The surface to be covered on this target mixes acidic and basic side chains with a few greasy ones. A binder must answer charges of both signs and still bury enough nonpolar surface to hold on. The target is the restriction endonuclease type IV Mrr domain-containing protein from Thermococcus, and the chain used may be only one domain of it. The binder is a nanobody, whose three loops, CDR1, CDR2 and CDR3, do most of the reaching. Every structure and every binding change below is computed by a model that scores predicted interfaces; nothing is measured.

Target sequence: MEVLEIKVKSLLKEAEELCALHGFRAVREFRSKDGSRIDLVILKEDGKVLAVEFENSYKWIKQRILYNAVKAKRAGFNRLVIVYPFNNDPLSRSWVEEYVKDELGVELILVKPDGFLSTLKESLKVKDQ

Starting nanobody: QVKLEESGGGLVQAGRSLRLSCAASEHLDNFGIMGWFRQAPGKERESVAVINVGGGSTSYADSVKGRFTISRDNAKKTLYLQMNSLKPEDTAVYYCAADRNDPYSRWSWGQGTQVTVSS

Predicted complex (target, then binder):
């Protein structure tokens, strides 16, 4: 928890700079029209590219990921990155992953904090985004 | 809408230095990120340097790292780009830009200042 909280502040700053250098906008604490909030979103002009949520606890993680995917979809995002620090598989033996991919149509990417910036770089280089 | 006005461009010999200034019509703390971009003839506009206003951290395009420095003066509402060891390939129109941390706004741009680097 404590390590992730400190790292998130640094990761957000690096993400904002990386996005700006590549013609994207990173917006923290994004407020959707329905009043919900997403930790970080990435936009390109009028297009929605990626939603990001930072999850520091394994407690209720499946419910949180499902809720995050619904929030992202409702806000117009079809890709969601979940950044998590813990070692347990967040979606082990869960119907949530299949539902998010198959029924909501949201690409779900699970990454550790040390893999977040490289994942972001890969996402920003996709031409069809 | 914020107004951004660049100055300090001109013709300069390769190896020399220029300092660009960008005067903003409002306090710089109103923005999340500010930066310098450039567009050479026949090319797309590219980022040069950005600064995260809240924390002061900076990032640079690979082509200018070690030569260019972005900075700001909050009292003067001014963003700077110090350009050292200039090369002919740095020839471009340089634009100042600012972005609020607001999903419903867009980048604000200045009108640009020409930098021409001769051999």

Both chains are numbered sequentially from their first residue, so nanobody numbers here may differ from antibody schemes. On the target, the site joins a helix carrying K13, E16, E17, A20, L21 and H22 to strands carrying R25, A26, V27, R28, F30 and L43, with E45 and D46 in a nearby loop. The starting nanobody is the first template, and the model does not settle on a reliable placement for it.

The first variant is R106Y, in the binder's CDR3. Predicted binding is reduced, and the template stays as it is. The change swaps a long, positively charged side chain for an aromatic, uncharged one. Neither the template nor the variant has a dependable predicted placement, so there are no contacts to explain the drop.

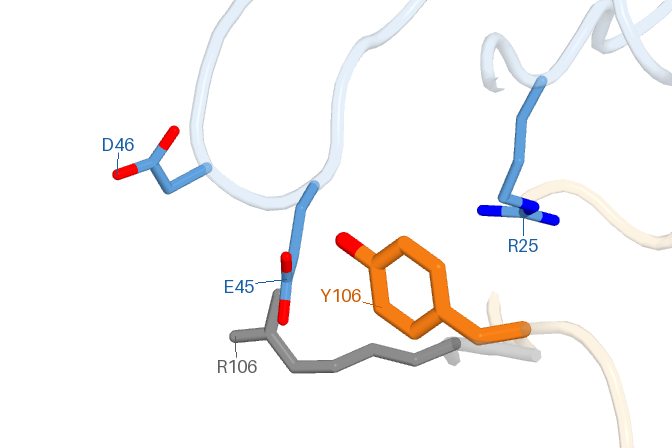
Close-up of R106Y, with the binder's old side chain in gray, the new one in orange and target residues R25, E45 and D46 in blue. The close-ups each come from a single predicted structure, whose polar contacts are dashed; only those that persist from model to model count as bonds in the text.

V50L, in CDR2, lengthens a compact nonpolar side chain while keeping it nonpolar. The variant is predicted to bind more weakly, and V50 is kept. The placement is again unresolved on both sides of the change, so the cause stays open.

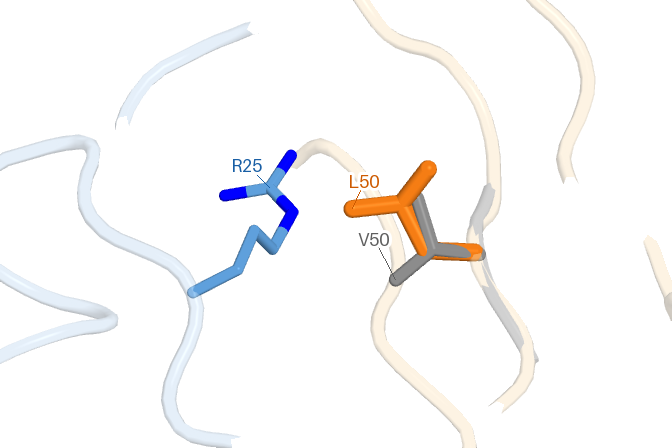
Close-up of V50L, with the old binder laid onto the new pose and target residue R25 drawn.

S57D, also in CDR2, replaces a small neutral side chain with an acidic one. Computed binding goes down, and the template keeps S57. The site has acids that would repel a new negative charge and bases that would attract it. Without a trustworthy pose, the model cannot show which of them D57 meets.

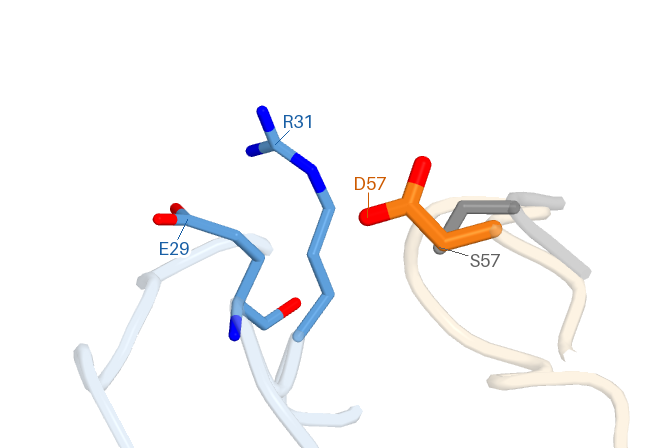
Close-up of S57D, with the old binder laid onto the new pose and target residues E29 and R31 drawn.

Two changes arrive together in the next variant: G54V in CDR2 and R106P in CDR3. The modelled interaction gets weaker, and neither is carried forward. One change adds a nonpolar side chain where there was none; the other removes a positive charge and puts in a rigid proline. With no reliable placement and no separate test of each at this stage, the loss cannot be assigned to either.

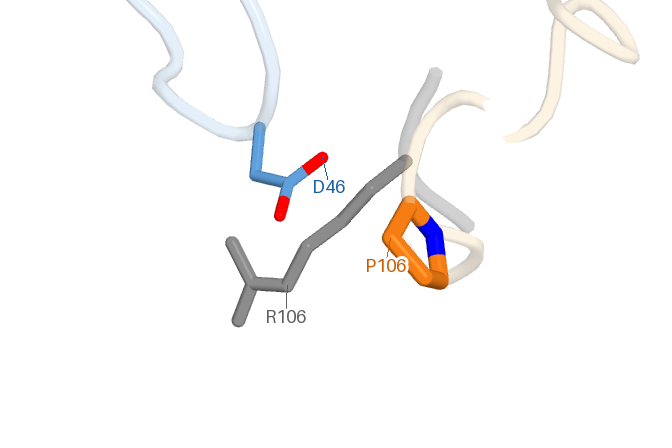
Close-up of R106P, from the variant that also carries G54V, with the old binder laid onto the new pose and target residue D46 drawn.

T58S, in CDR2, trims one methyl group and keeps the hydroxyl. Predicted binding is improved, and S58 enters the template. The binder's position 58 had no dependable placement before; now S58 just brushes the target's E17. So slight a touch hardly accounts for the gain, though the smaller side chain may sit more easily near the helix.

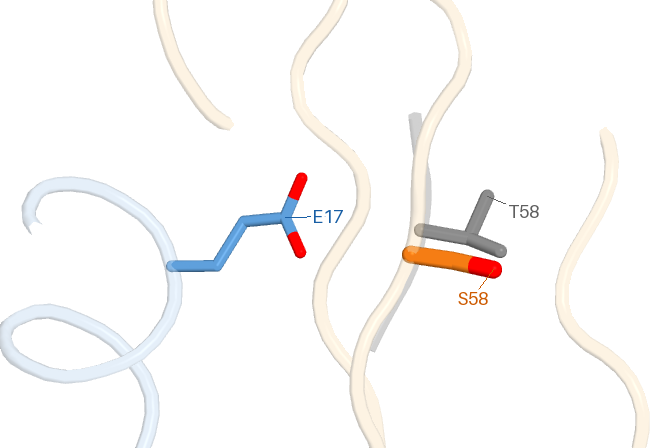
Close-up of T58S, with target residue E17 drawn.

On this updated template, G54V is tried alone. Predicted binding is much weaker, and G54 stays. The glycine has no lasting contact with the target, so no direct interaction is given up, yet the variant no longer has a reliable pose. Glycine allows backbone shapes that valine does not, so a less suitable loop shape is one possible reason.

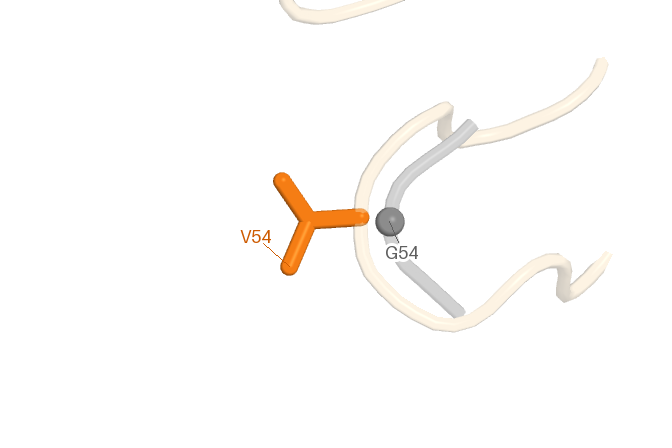
Close-up of G54V, with no target residue close enough to be drawn.

The next variant pairs D29S, in CDR1, with G54V. Computed binding goes down by a large margin, and both positions revert. Neither D29 nor G54 holds a steady contact in the template, and the variant's placement is unreliable. G54V is already costly by itself on this template, so the pair says little about what D29S does.

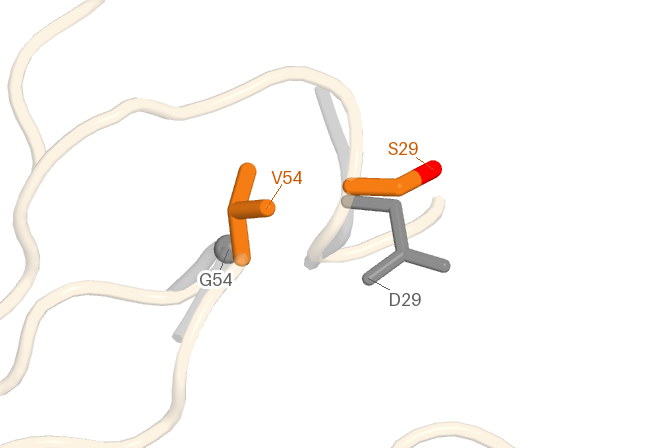
Close-up of G54V and D29S, with no target residue close enough to be drawn.

I33H, in CDR1, exchanges a branched nonpolar side chain for a polar ring. The variant is predicted to bind far more weakly, and I33 is retained. In the template, I33 lies against the target's E16 and E17; with H33, no dependable placement remains. A likely reason is that histidine is a poorer nonpolar surface to bury there.

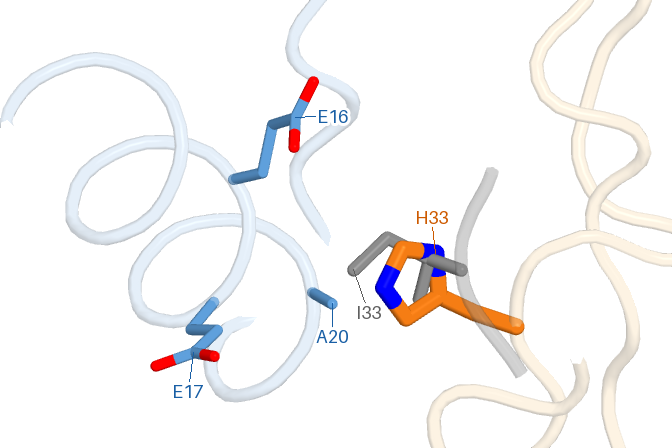
Close-up of I33H, with target residues E16, E17 and A20 drawn.

Now G32N, in CDR1, is combined with G54V in CDR2. Predicted binding is much stronger, and both changes join S58 in the template. G32 had no lasting contact, whereas N32 hydrogen-bonds to the target's E16 and R28. Asparagine is polar and neutral, which probably suits a spot with an acid on one side and a base on the other. V54 still has no steady contact. The contacts therefore point to N32, but G32N has not been tested alone, so the credit stays with the pair.

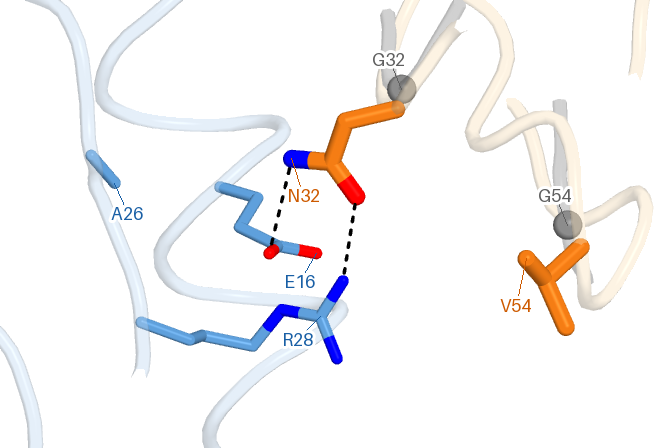
Close-up of G32N and G54V, with target residues E16, A26 and R28 drawn.

I33F returns to CDR1 with a larger, aromatic side chain. The modelled interaction gets much weaker, and I33 stays. In the template, I33 rests on the target's E16, E17 and A20. F33 instead reaches V27, F30, V41 and L43, and the binder as a whole takes a different pose. More greasy contact at this one residue does not make up for the change of placement; the phenylalanine is perhaps too bulky for the original spot.

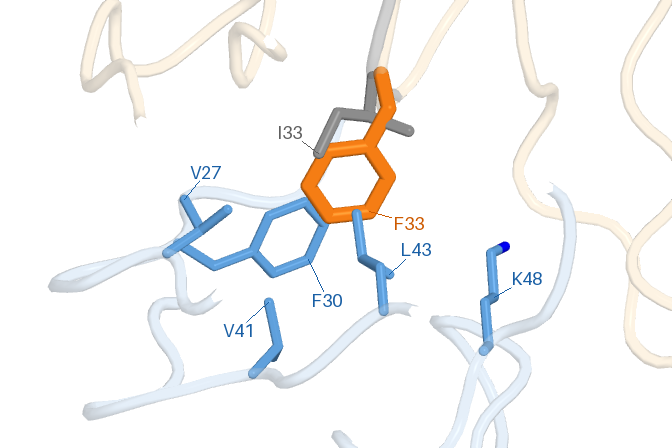
Close-up of I33F, with the old binder laid onto the new pose and target residues V27, F30, V41, L43 and K48 drawn.

P103G, in CDR3, removes a nonpolar ring and leaves no side chain. Predicted binding is greatly reduced, so P103 is kept. The proline lies against the target's V27 and F30, a greasy part of the strand surface. With G103, the model finds no reliable placement, which fits the loss of that nonpolar cover.

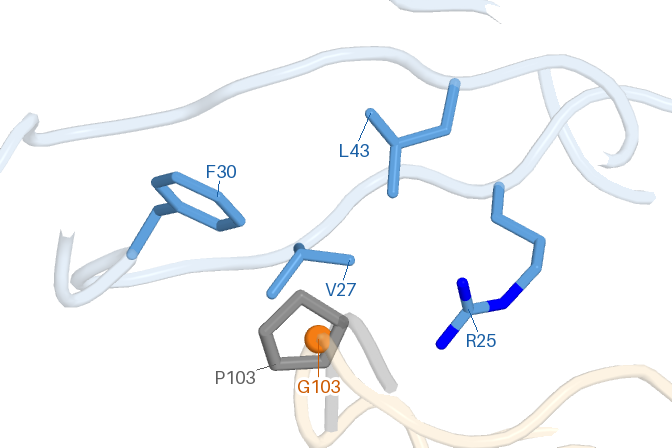
Close-up of P103G, with target residues R25, V27, F30 and L43 drawn.

V50I, in CDR2, adds a single carbon to a nonpolar side chain. Computed binding goes down sharply, and V50 remains in the template. Both V50 and I50 rest on the target's E17, A20 and L21, so the listed contacts do not explain the size of the drop. Slight crowding by the larger side chain is possible, but the model does not show it directly.

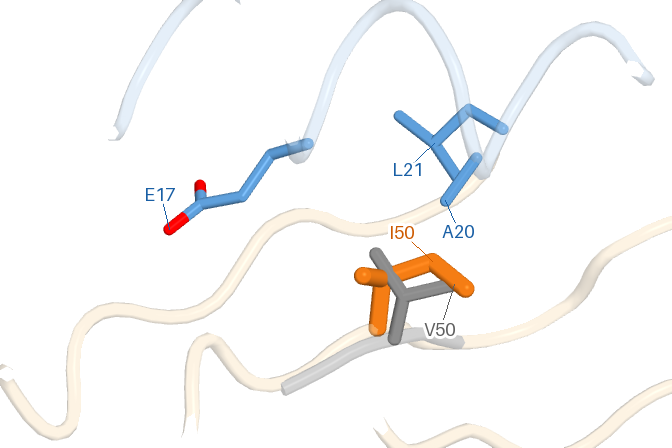
Close-up of V50I, with target residues E17, A20 and L21 drawn.

N101K, in CDR3, turns a neutral polar side chain into a longer, positively charged one. The variant is predicted to bind far more weakly, and N101 stays. In the template, the side chain of N101 hydrogen-bonds to the backbone of the target's R28 and lies against V27 and R28. With K101 there is no dependable pose. Repulsion between the new positive charge and R28 is a plausible cause.

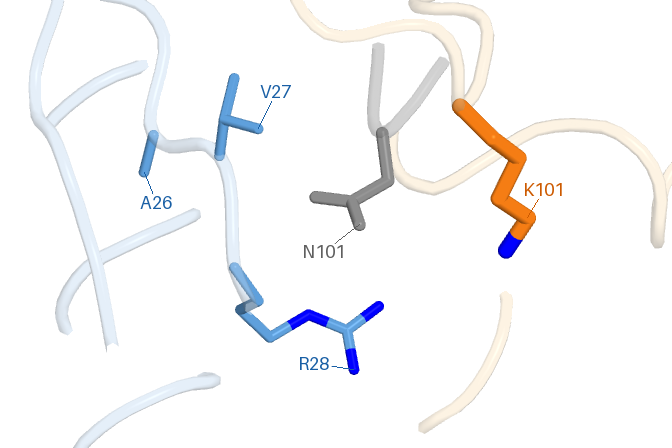
Close-up of N101K, with the variant laid onto the earlier design's pose and target residues A26, V27 and R28 drawn.

W107Q, in CDR3, trades a large aromatic side chain for a smaller polar one. Predicted binding is much weaker, and W107 is kept. The tryptophan covers the target's A20 and R25, while Q107 keeps only the contact with R25. The binder's R100 also loses its backbone hydrogen bond to R25. The smaller nonpolar surface probably accounts for part of the loss.

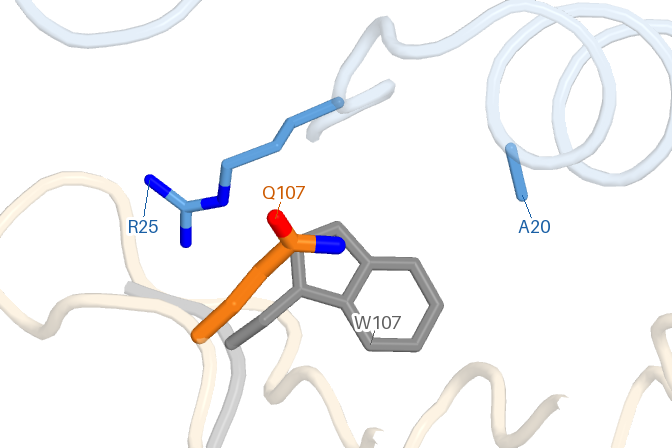
Close-up of W107Q, with target residues A20 and R25 drawn.

R106Y is tried again, now on a template with a defined placement. Predicted binding is reduced, and R106 stays. R106 only grazes the target's R25, while Y106 settles against E45, and the binder's S47 gains a side-chain hydrogen bond to the backbone of A20. Contacts are gained, yet the prediction worsens. Losing a positive charge close to the acidic E45 and D46 may be the reason.

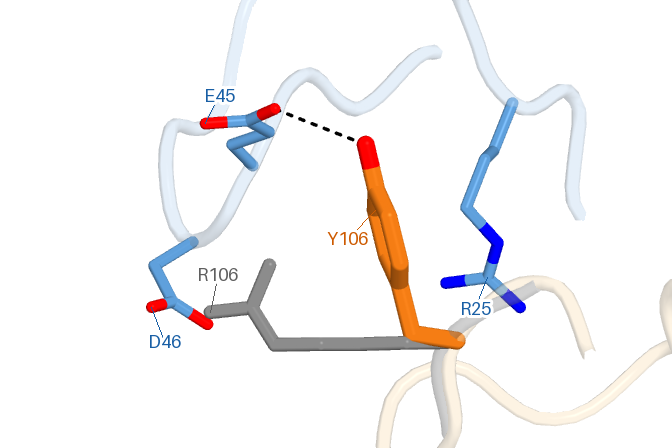
Close-up of R106Y on the updated template, with target residues R25, E45 and D46 drawn.

S105T, in CDR3, adds a methyl group and keeps the hydroxyl. Predicted binding is essentially unchanged, and the template keeps S105. The residue's backbone hydrogen-bonds to the target's R25 before and after. Since that bond does not come from the side chain, it makes sense that so small a change matters little.

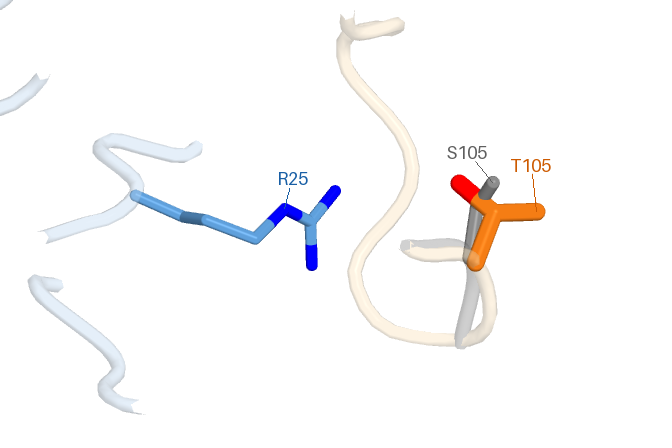
Close-up of S105T, with target residue R25 drawn.

N32D in CDR1 and N52L in CDR2 are made together. The modelled interaction becomes much weaker, and both asparagines remain. N32 hydrogen-bonds to the target's E16 and R28; N52 hydrogen-bonds to E16 and lies against E17. The variant has no trustworthy placement. D32 would bring a negative charge towards E16, and L52 cannot hydrogen-bond through its side chain, so either change could do harm. The pair does not show how much each contributes.

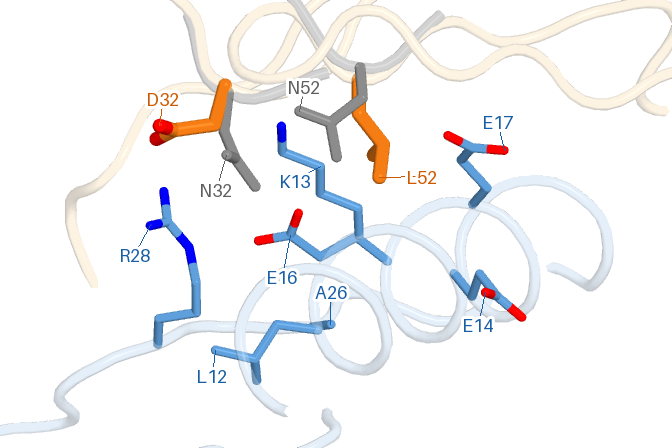
Close-up of N52L and N32D, with the variant laid onto the earlier design's pose and target residues L12, K13, E14, E16, E17, A26 and R28 drawn.

S58G, in CDR2, removes the side chain at a position already changed once. Predicted binding is stronger, and G58 replaces S58 in the template. S58 only skimmed the target's E17, whereas the backbone of G58 hydrogen-bonds to it. The backbones of N52 and S59 also gain hydrogen bonds to E17, and the side chain of S105 gains one to R25, while S57 loses its hydrogen bond to E17. With no side chain at 58, the loop can perhaps come closer to the helix.

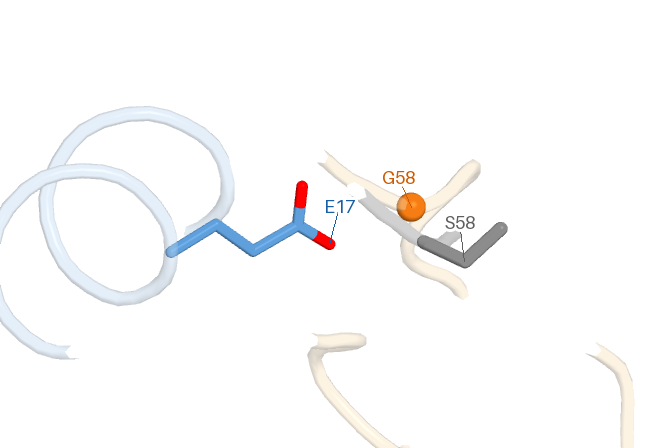
Close-up of S58G, with target residue E17 drawn.

The best design of the series is this last template, which carries G32N, G54V and T58G relative to the start. Its predicted binding is far stronger than the starting nanobody's, and the model now places it with confidence. Whether it binds in reality is unknown.

Final nanobody: QVKLEESGGGLVQAGRSLRLSCAASEHLDNFNIMGWFRQAPGKERESVAVINVVGGSGSYADSVKGRFTISRDNAKKTLYLQMNSLKPEDTAVYYCAADRNDPYSRWSWGQGTQVTVSS

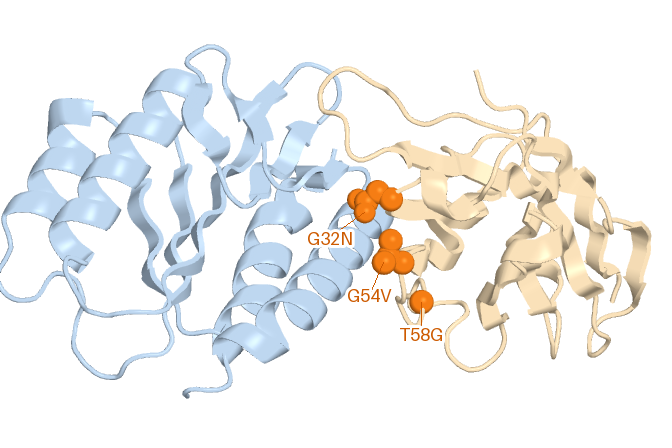
The whole final complex, with the target in pale blue, the binder in pale orange and the side chains that differ from the start as orange spheres.

Taken together, the predictions favor a binder that treats this target as two neighbouring surfaces. Against the helix, CDR1 and CDR2 need compact nonpolar side chains beside neutral polar ones. I33 covers E16, E17 and A20, and both histidine and phenylalanine are predicted to be much worse there. V50 covers E17, A20 and L21, and even the close relatives leucine and isoleucine lower predicted binding. N32 and N52 supply hydrogen bonds around E16, E17 and R28. An acid at 32 or a greasy side chain at 52 looks unwise, though those two were only tried together.

Position 58 favors small residues: threonine to serine to glycine improves the prediction at each step, and in the final model the backbones of N52, G58 and S59 all hydrogen-bond to E17. An acid at 57 is disfavored, but that result comes from a template without a reliable pose. Valine at 54 needs caution, since it is harmful alone on the T58S template and is accepted only alongside N32.

Against the strands, CDR3 needs a more varied set. P103 covers V27 and F30, and glycine there is a poor choice. N101 bonds to the backbone of R28, where lysine is predicted to fail. W107 gives broad cover to A20 and R25 that glutamine does not match. Position 105 tolerates serine or threonine, with its backbone bonded to R25 in either case. R106 forms a salt bridge with D46 in the final model, and tyrosine in its place lowers predicted binding on two templates; proline was tried only together with V54. D99 also pairs with R25 through opposite charges, but it was never varied, so its importance is inferred from the model alone.

The things to avoid are extra positive charge beside R28, loss of nonpolar cover over V27, F30 and A20, and added bulk where CDR2 meets the helix. More contact is not a safe guide by itself: F33 and Y106 both find new partners, and both are predicted to bind more weakly.